# Side-chain swaps in a minibinder against a DUF4268 protein

The target is a DUF4268 domain-containing protein from Clostridium.

Target sequence: MDNKGFKDLENFYLAYKSRFKEYMQINKLEDVPKILLMHWGGIVIETYIKHILVQISGAKKCNSSGNLWYTMDGFNYTIKQGNMRKNKYKNYICTENPGHAIEGGIRSIDFLNELITSNIKILRDVKVVEDPLRKESKNGFIDLRYIAPESVDRLDKLFIEWNESFKSLLKWLIENTKNIEVRMDE

Starting binder sequence: MTERQRARELFDSFVIELFDLMDSGDPNPRDYEAIAAFLFDIIGDDDDSEAIRILERIVRRERR

Here is the predicted structure of the unmutated complex.
């Protein structure tokens, strides 16, 4: 009966691999579609963060809207893992899905939050990847899907800066989430 | 360590190596991008054992 309200989570690691492959294929073009690539790079980062969140939480299911993630056994979570909370209706432990929030997703992981707080360069890189056109749009890089390249002043410069920040941020995420099983399950 | 965990760590290490090569001023950075695209085409997402063998060979050659 309660299983009708739960769905399997996507495989965020496979999504990340696929989006990264596509980033590389597009980035090698002679005339790179810059708005598309900046939008896609945000998705690479988002899916990597979600992969890490699933890995540390052990989540296997989500609710129908996808906003809450659950282990279904409840005993593998700790309440002190960032977004984790008790779902009072179901008496399950759950993690909040960060959606498209890159900084919010990183900060929901306690050890990454500590690391990024003292790293001004990575904080700047996160802001560039979240808001590549510096417009403070409501949905960040997701809103790039509404933008025509002809409407963007200095797009070439913004793209060069974005590409450097994207690579720096993904490298930082990978470097600081290696051996995560050893860090979290000791 | 499972083969899946190992394949993930090797892929992620390959991403870092690829970015370092792209930024290094290597005379042929496009060759590494072409190699990455080729590797992604033959590995796909569904055979961790074959992916591990291919990625290990690339990572070893890059690290000597």
């Amino acid at each position: 009966m309660d299983n009708k309200g739960f769905k399997d989570l996507e495989n965020f690691y496979l999504a990340y691999k696929s989006r990264f492959k596509e980033y590389m294929q597009i980035n090698k073009l002679e005339d790179v579609p810059k708005i598309l690539l900046m939008h896609w790079g945000g998705i690479v980062i988002e899916t990597y963060i979600k992969h890490i969140l699933v890995q540390i939480s052990g989540a296997k299911k989500c609710n129908s809207s996808g906003n809450l993630w659950y282990t279904m056994d409840g005993f593998n979570y700790t309440i002190k893992q960032g977004n984790m909370r008790k779902n009072k209706y179901k008496n399950y432990i759950c993690t909040e899905n960060p959606g498209h929030a890159i900084e919010g997703g990183i900060r929901s992981i306690d050890f990454l939050n500590e690391l990024i707080t003292s790293n001004i360069k990575i904080l700047r890189d996160v802001k560039v990847v979240e808001d590549p056109l510096r417009k403070e749009s409501k949905n960040g890089f997701i809103d790039l899907r509404y933008i025509a390249p002809e409407s963007v002043d200095r797009l070439d410069k913004l793209f060069i800066e974005w590409n450097e920040s994207f690579k720096s941020l993904l490298k930082w995420l990978i470097e600081n989430t290696k051996n995560i099983e050893v860090r979290m399950d000791e | 360590m499972t083969e899946r965990q190992r394949a993930r760590e090797l892929f992620d290490s390959f991403v870092i190596e690829l970015f370092d090569l792209m930024d290094s001023g290597d005379p042929n950075p496009r060759d590494y991008e072409a190699i990455a695209a080729f590797l992604f085409d033959i590995i796909g997402d569904d055979d961790d054992s074959e992916a591990i063998r291919i990625l290990e060979r690339i990572v070893r050659r890059e690290r000597r």

All structures and outcomes here are computed predictions, not laboratory measurements.

## Step 1: Ile16Thr and Leu18Gln

The binder containing Ile16Thr and Leu18Gln is predicted to bind more loosely than the starting design. In the binder's first helix, Ile16 rests against target Lys171 and Ile174, and Leu18 against target Phe20 and Met24. The variant cannot be placed reliably, probably because polar groups suit these greasy contacts poorly. The starting design remains the running best.

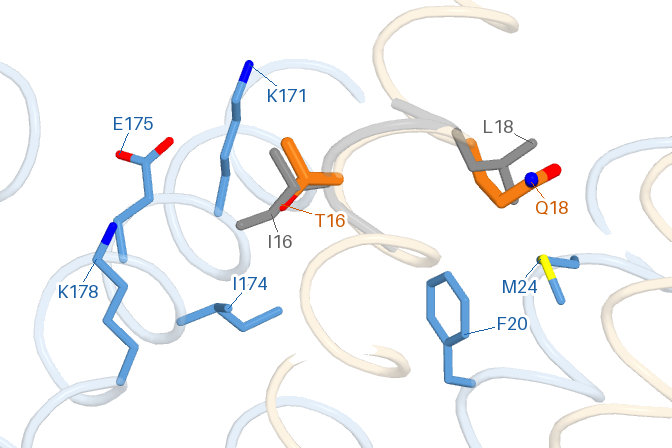
Ile16Thr and Leu18Gln near target Phe20, Met24, Lys171 and Ile174, with old side chains gray, new ones orange and target residues blue. These views use one predicted model apiece and draw its polar contacts as dashes; the text goes by what most predictions agree on, which may be fewer bonds.

## Step 2: Asp12Asn and Phe19Leu

In this model, Asp12Asn and Phe19Leu appear to leave binding no better or worse. Binder Asn12 keeps the aspartate's hydrogen bond to target Tyr16 and contact with Ile174, but loses the bond to Tyr13. Binder Leu19, like the phenylalanine, meets target Phe20, Lys167 and Leu170. Conserving polarity at one site and hydrophobicity at the other seems sufficient, though neither swap is kept.

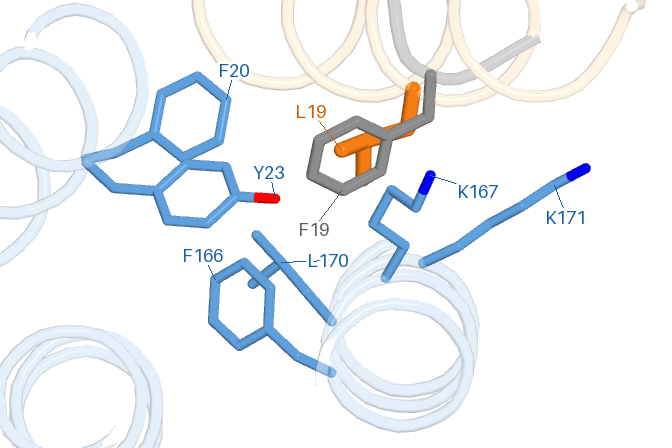
Phe19Leu among target Phe20, Tyr23, Phe166, Lys167 and Leu170.

## Step 3: Glu9Tyr and Asp41Glu

The Glu9Tyr and Asp41Glu variant is expected to bind about as strongly as the running best. Binder Tyr9 reaches target Lys178, where glutamate had no lasting partner, while position 41 trades a glancing contact with target Gln25 for one with Lys21. Binder Gln5 gains target Glu181, and binder Glu33 leaves target Met24. These small changes may cancel, and the running best stands.

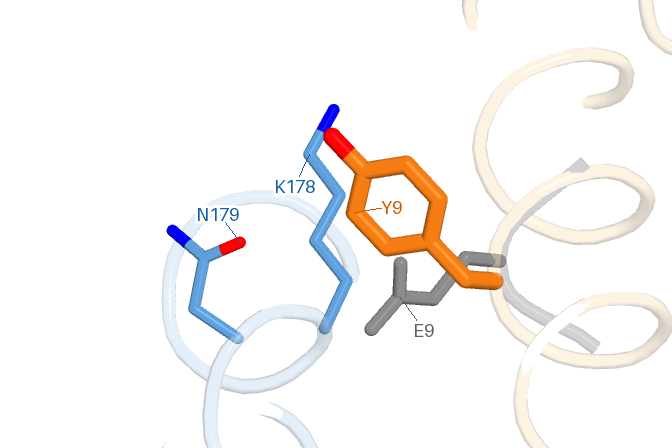
Glu9Tyr beside target Lys178 and Asn179.

## Step 4: Arg8Leu and Asp20Ser

The sequence containing Arg8Leu and Asp20Ser is predicted to bind more loosely. Binder Arg8 lies against target Tyr13 and shares a backbone hydrogen bond with it, while binder Asp20 forms a salt bridge with target Lys171. The variant has no dependable binding geometry and is dropped. Either change to these charged first-helix residues could be responsible.

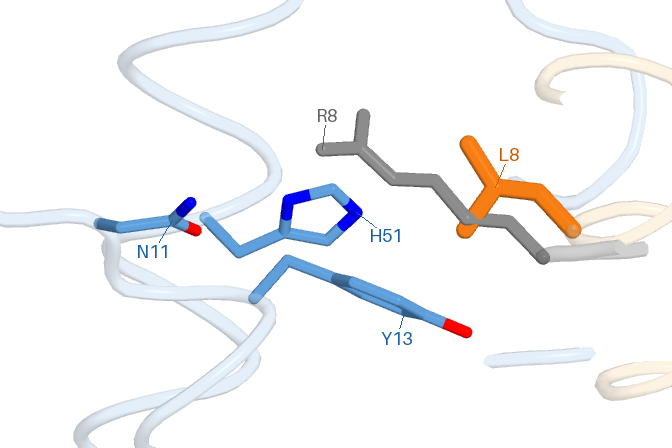
Arg8Leu near target Asn11, Tyr13 and His51.

## Step 5: Asp12Ser and Phe19Trp

In this model, Asp12Ser and Phe19Trp leave the binder far worse at binding the target. Its placement becomes uncertain, and neither swap is kept. Serine may be too short for the aspartate's hydrogen bonds to target Tyr13 and Tyr16, and tryptophan too bulky for the space among target Phe20, Lys167 and Leu170.

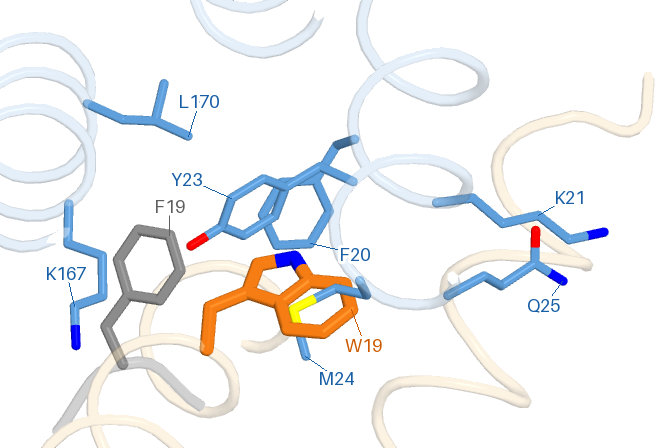
Phe19Trp, with the variant laid onto the earlier pose, near target Phe20, Tyr23, Met24, Lys167 and Leu170.

## Step 6: Ile16Val and Asp41Gln

The Ile16Val and Asp41Gln variant is computed to bind about as strongly as the running best, which stays. Binder Val16 retains the packing against target Lys171 and Ile174, and Gln41 gives up only a faint contact with target Gln25. Valine resembles the threonine of step 1 in shape, hinting that position 16 tolerates a smaller residue if it stays nonpolar.

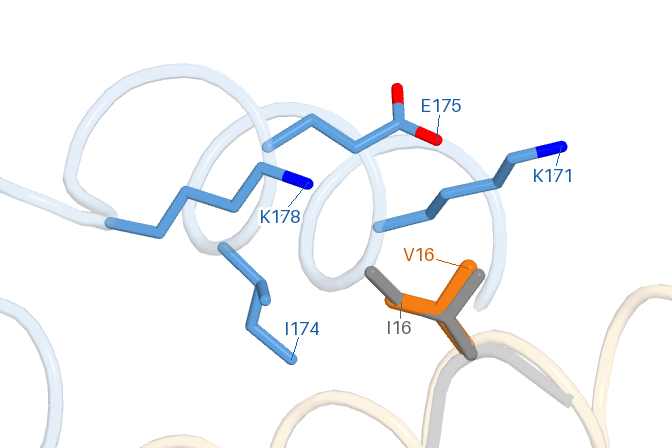
Ile16Val beside target Lys171, Ile174, Glu175 and Lys178.

## Step 7: Phe11Tyr and Ala37Trp

The sequence containing Phe11Tyr and Ala37Trp is predicted to bind more loosely. Binder Phe11 nestles against target Tyr16, Lys17 and Phe20, while Ala37, in the binder's second helix, just grazes target Lys28. The variant finds no convincing placement and is set aside. A poorly satisfied hydroxyl at position 11 or crowding at position 37 could explain this.

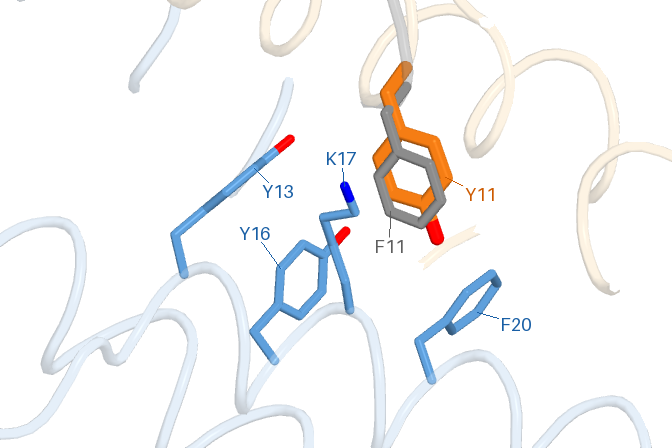
Phe11Tyr among target Tyr13, Tyr16, Lys17 and Phe20.

## Step 8: Asp12Glu and Asp23Glu

In this model, Asp12Glu and Asp23Glu appear to weaken binding. Binder Asp12 hydrogen-bonds to target Tyr13 and Tyr16, and binder Asp23 pairs with target Lys167 close to the like-charged Glu164. Both swaps preserve charge, so extra length at one site or both presumably explains why the variant cannot be positioned reliably. The pair is dropped.

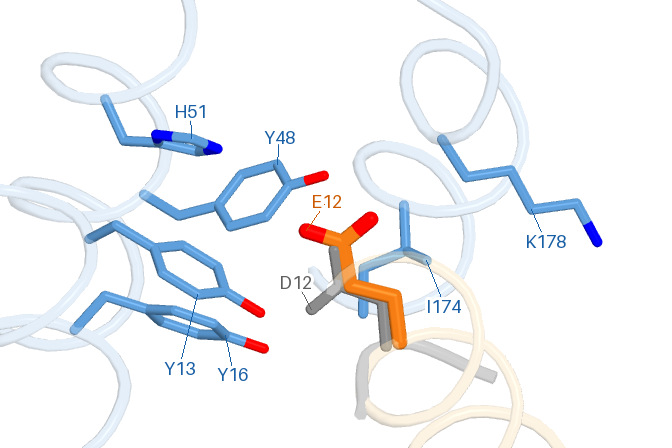
Asp12Glu near target Tyr13, Tyr16, Tyr48, His51 and Ile174.

## Step 9: Asp20Asn and Phe40Ala

The Asp20Asn and Phe40Ala variant is predicted to bind far more strongly than the running best, and replaces it. Binder Asn20 turns the salt bridge with target Lys171 into a hydrogen bond. In the second helix, Ala40 abandons the phenylalanine's contacts with target Phe20 and Lys21.

The binder shifts, and its Phe19 now also meets target Tyr23, Phe166 and Lys171. Meanwhile binder Leu18 loses target Phe20, and binder Glu33 loses target Met24. Removing the large ring may let the first helix seat better, although neither swap is tested alone.

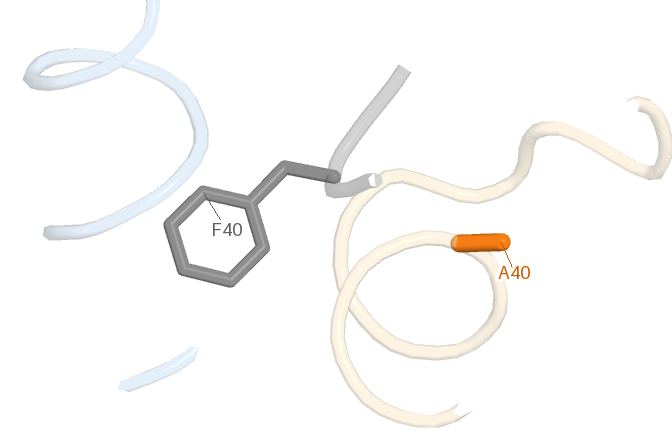
Phe40Ala, with the old binder laid onto the new pose and no target residue near enough to draw.

## Step 10: Asp12Glu and Glu62Lys

The sequence containing Asp12Glu and Glu62Lys is expected to bind far more loosely. In the running best, third-helix Glu62 hydrogen-bonds to target Asn163 and pairs with Lys167, despite nearby Glu164. Lysine could repel target Lys167, and glutamate may again be too long for binder position 12. No trustworthy complex emerges, and both swaps are discarded.

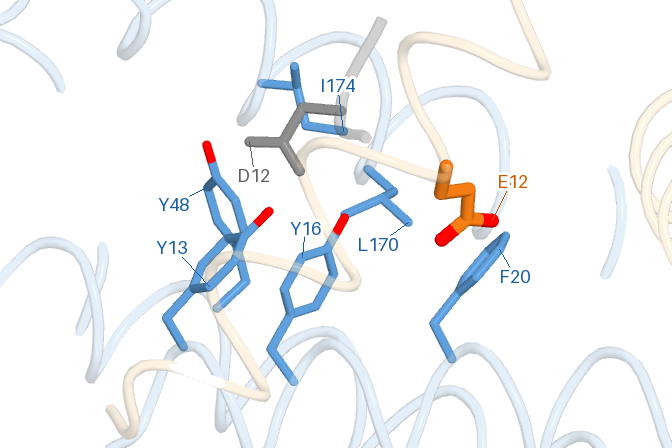
Asp12Glu, with the variant laid onto the earlier pose, near target Tyr13, Tyr16, Phe20 and Ile174.

## Step 11: Arg8Gln and Asp23Glu

In this model, Arg8Gln and Asp23Glu leave the binder better at binding the target, and both join the running best. Binder Gln8 preserves the arginine's contacts with target Tyr13. Binder Glu23 keeps a salt bridge to target Lys171, lies against Lys167 instead of pairing with it, and escapes Glu164, plausibly easing repulsion.

Elsewhere, binder Gln5 hydrogen-bonds to target Glu181, binder Asp41 pairs with target Lys21, and target Phe20 regains binder Leu18 while losing binder Phe38. The result suggests that Asp12Glu is the liability in step 8.

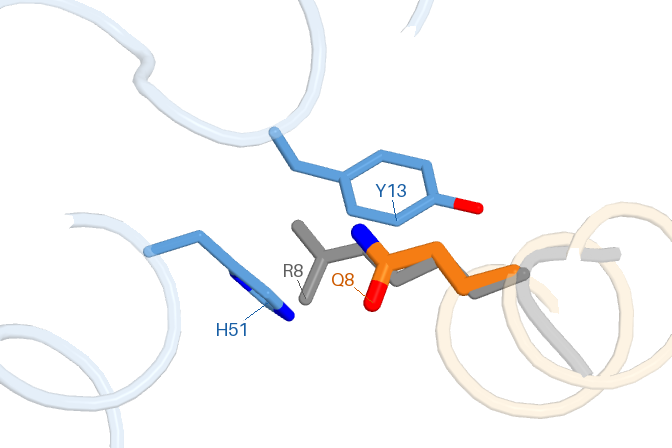
Arg8Gln beside target Tyr13 and His51.

## Step 12: Glu23Asp and Glu56Arg

The Glu23Asp and Glu56Arg variant is predicted to bind far less strongly than the running best, which stands. Binder Asp23 pairs with target Lys167 rather than Lys171. Binder Phe19 loses target Tyr23 and Phe166, and binder Met22 loses target Met24, though binder Val15 gains target Leu170. Position 56 has no stable target contact in either form, so the shorter acid is the likelier cause, although the charge reversal could act indirectly.

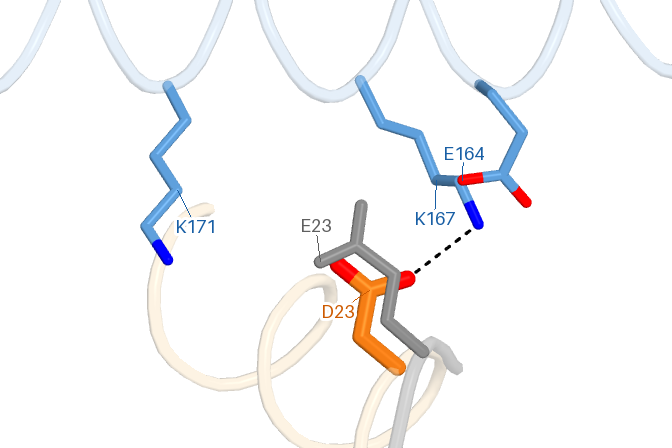
Glu23Asp near target Glu164, Lys167 and Lys171.

## Step 13: Gln8Arg and Ile43Ala

The sequence containing Gln8Arg and Ile43Ala is computed to bind far more loosely and is dropped. Binder Arg8 still engages target Tyr13, while Ala43, in the second helix, replaces packing against target Lys28 with a backbone hydrogen bond. The contacts that binder Gln5, Leu18 and Asp41 gained in step 11 disappear. Glutamine at 8, isoleucine at 43, or both may support that wider fit.

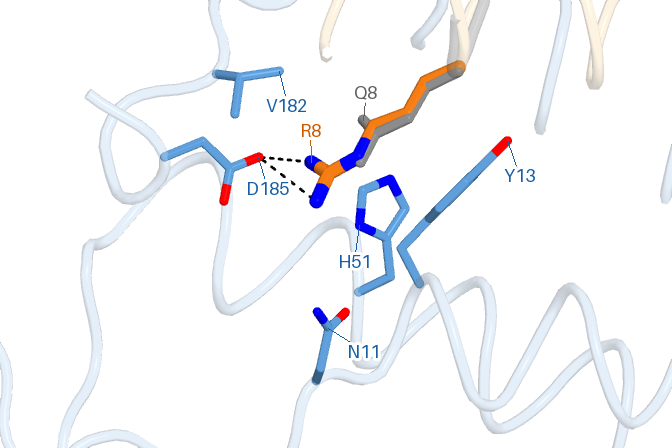
Gln8Arg near target Tyr13, His51, Val182 and Asp185.

## Step 14: Asp12Lys and Arg57Lys

In this model, Asp12Lys and Arg57Lys make binding far worse, with no reliable placement, and neither is kept. Position 12 acquires a long cation where a short acid bonded to target Tyr13 and Tyr16. In the binder's third helix, Arg57 bridges to target Glu30 and hydrogen-bonds to the backbone of target Lys28. Lysine keeps that charge but may not span both partners as arginine's broad tip does.

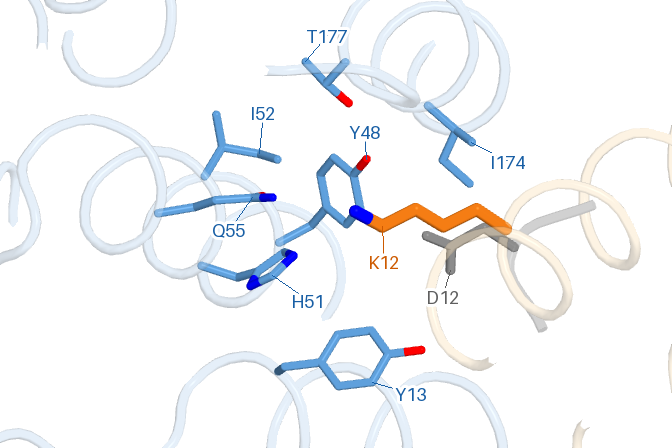
Asp12Lys among target Tyr13, Tyr48, His51 and Ile174.

## Step 15: Leu18Met and Glu62Leu

The Leu18Met and Glu62Leu variant is expected to bind far less strongly than the running best and is set aside. Binder Met18 holds target Met24 but not Phe20, and nonpolar Leu62 forfeits the bonds to target Asn163 and Lys167.

The binder moves, separating its Gln5 from target Glu181 and its Phe19 from target Tyr23 and Phe166. New contacts from binder Val15 to target Leu170 and from binder Ala40 to target Lys21 apparently fail to compensate.

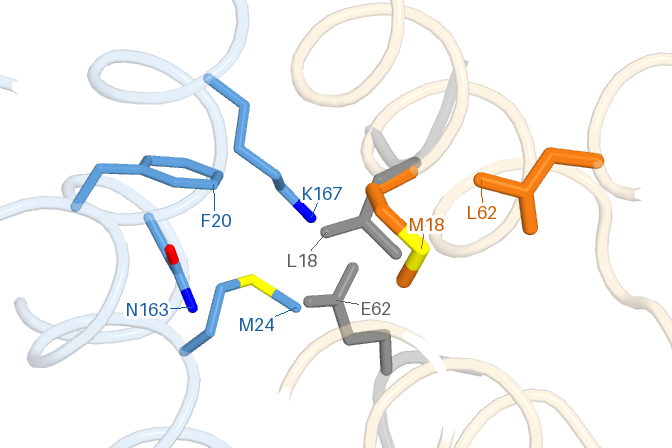
Leu18Met and Glu62Leu with target Phe20, Met24, Asn163 and Lys167.

## Step 16: Leu18Arg and Phe19Ser

The sequence containing Leu18Arg and Phe19Ser is predicted to bind far more loosely and is discarded. Binder Leu18 covers target Phe20 and Met24, while binder Phe19 sits among target Phe20, Tyr23, Phe166, Lys167, Leu170 and Lys171. A charge and a small polar group probably dismantle this hydrophobic center, consistent with the variant's uncertain placement.

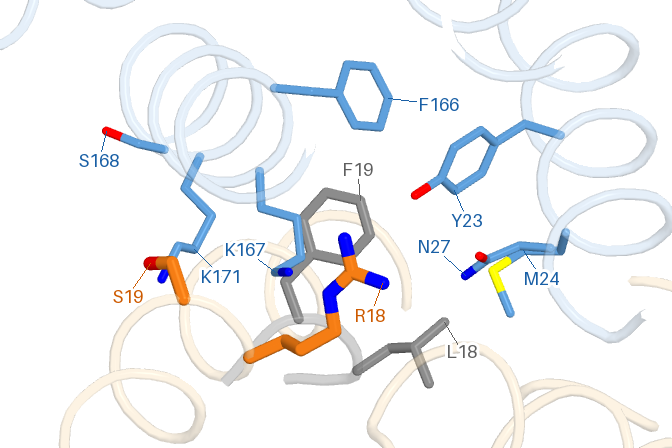
Leu18Arg and Phe19Ser, with the variant laid onto the earlier pose, near target Tyr23, Met24, Phe166 and Lys167.

## Step 17: Gln8Leu and Ile43Asn

In this model, Gln8Leu and Ile43Asn leave the binder far worse at binding, so the running best stays. Binder Leu8 touches target Tyr13 without the backbone hydrogen bond, and binder Asn43 leaves target Lys28 to hydrogen-bond with Gln25. Binder Gln5, Phe19 and Asp41 lose target Glu181, Tyr23 and Lys21, respectively. As in step 13, a hydrogen bond may be a poor substitute for the isoleucine's packing.

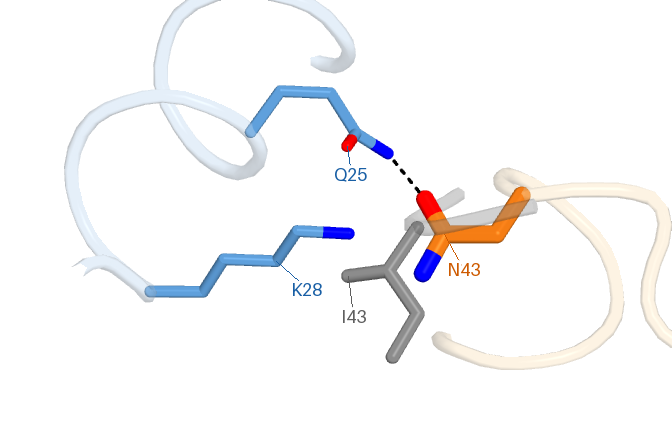
Ile43Asn beside target Gln25 and Lys28.

## Step 18: Gln8Arg and Arg61Val

The Gln8Arg and Arg61Val variant is predicted to bind far less strongly than the running best and is dropped. In the binder's third helix, Val61 still touches target Val32 but loses the arginine's hydrogen bonds to target Asn27 and the backbone of Asn27 and Leu29. That loss may outweigh a new salt bridge from binder Arg8 to target Asp185. Binder Gln5 also trades target Glu181 for Val182, while binder Asp12 and Met22 lose packing against target Tyr13 and Met24, respectively.

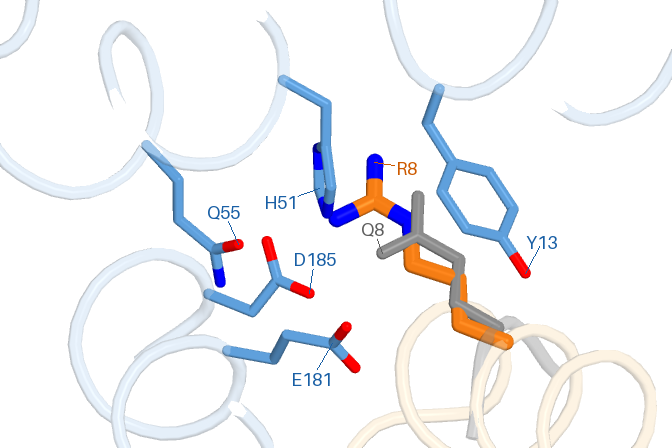
Gln8Arg near target Tyr13, His51, Glu181 and Asp185.

## The design with Arg8Gln, Asp20Asn, Asp23Glu and Phe40Ala

The overall best design combines the swaps of steps 9 and 11. Its interface is modelled with confidence, and it is predicted to bind far more strongly than the start.

Final binder sequence: MTERQRAQELFDSFVIELFNLMESGDPNPRDYEAIAAFLADIIGDDDDSEAIRILERIVRRERR

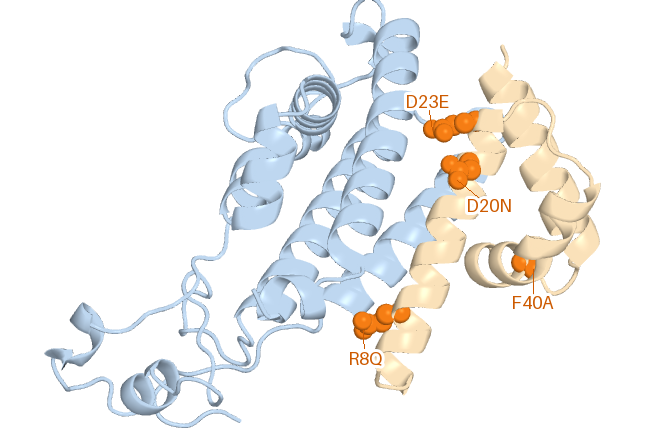
The final complex, with the target pale blue, the binder pale orange, and the Arg8Gln, Asp20Asn, Asp23Glu and Phe40Ala side chains as orange spheres.

## What this target wants from a binder

The predictions favor a hydrophobic first-helix face, with binder Phe11, Val15, Ile16, Leu18, Phe19 and Met22 covering the target surface around Phe20, Met24, Leu170 and Ile174. Valine at 16 and leucine at 19 are tolerated in the starting design.

Around that face, they favor polar binder residues of suitable length: aspartate or asparagine at 12 for target Tyr16, glutamines at 5 and 8 for target Glu181 and Tyr13, and Asn20 and Glu23 for target Lys171. The preferred second helix has a small residue at 40, an acid at 41 for target Lys21, and isoleucines at 42 and 43 for packing. In the third helix, binder Arg57 and Arg61 hold the target stretch from Asn27 to Val32, and binder Glu62 pairs with target Lys167.

The predictions disfavor serine or long charged residues at 12, polar replacements on the hydrophobic face, tryptophan at 19, and replacing Gln8, Ile43 or the charged third-helix contacts. Because every swap is tested with a partner, these single-position preferences remain inferences.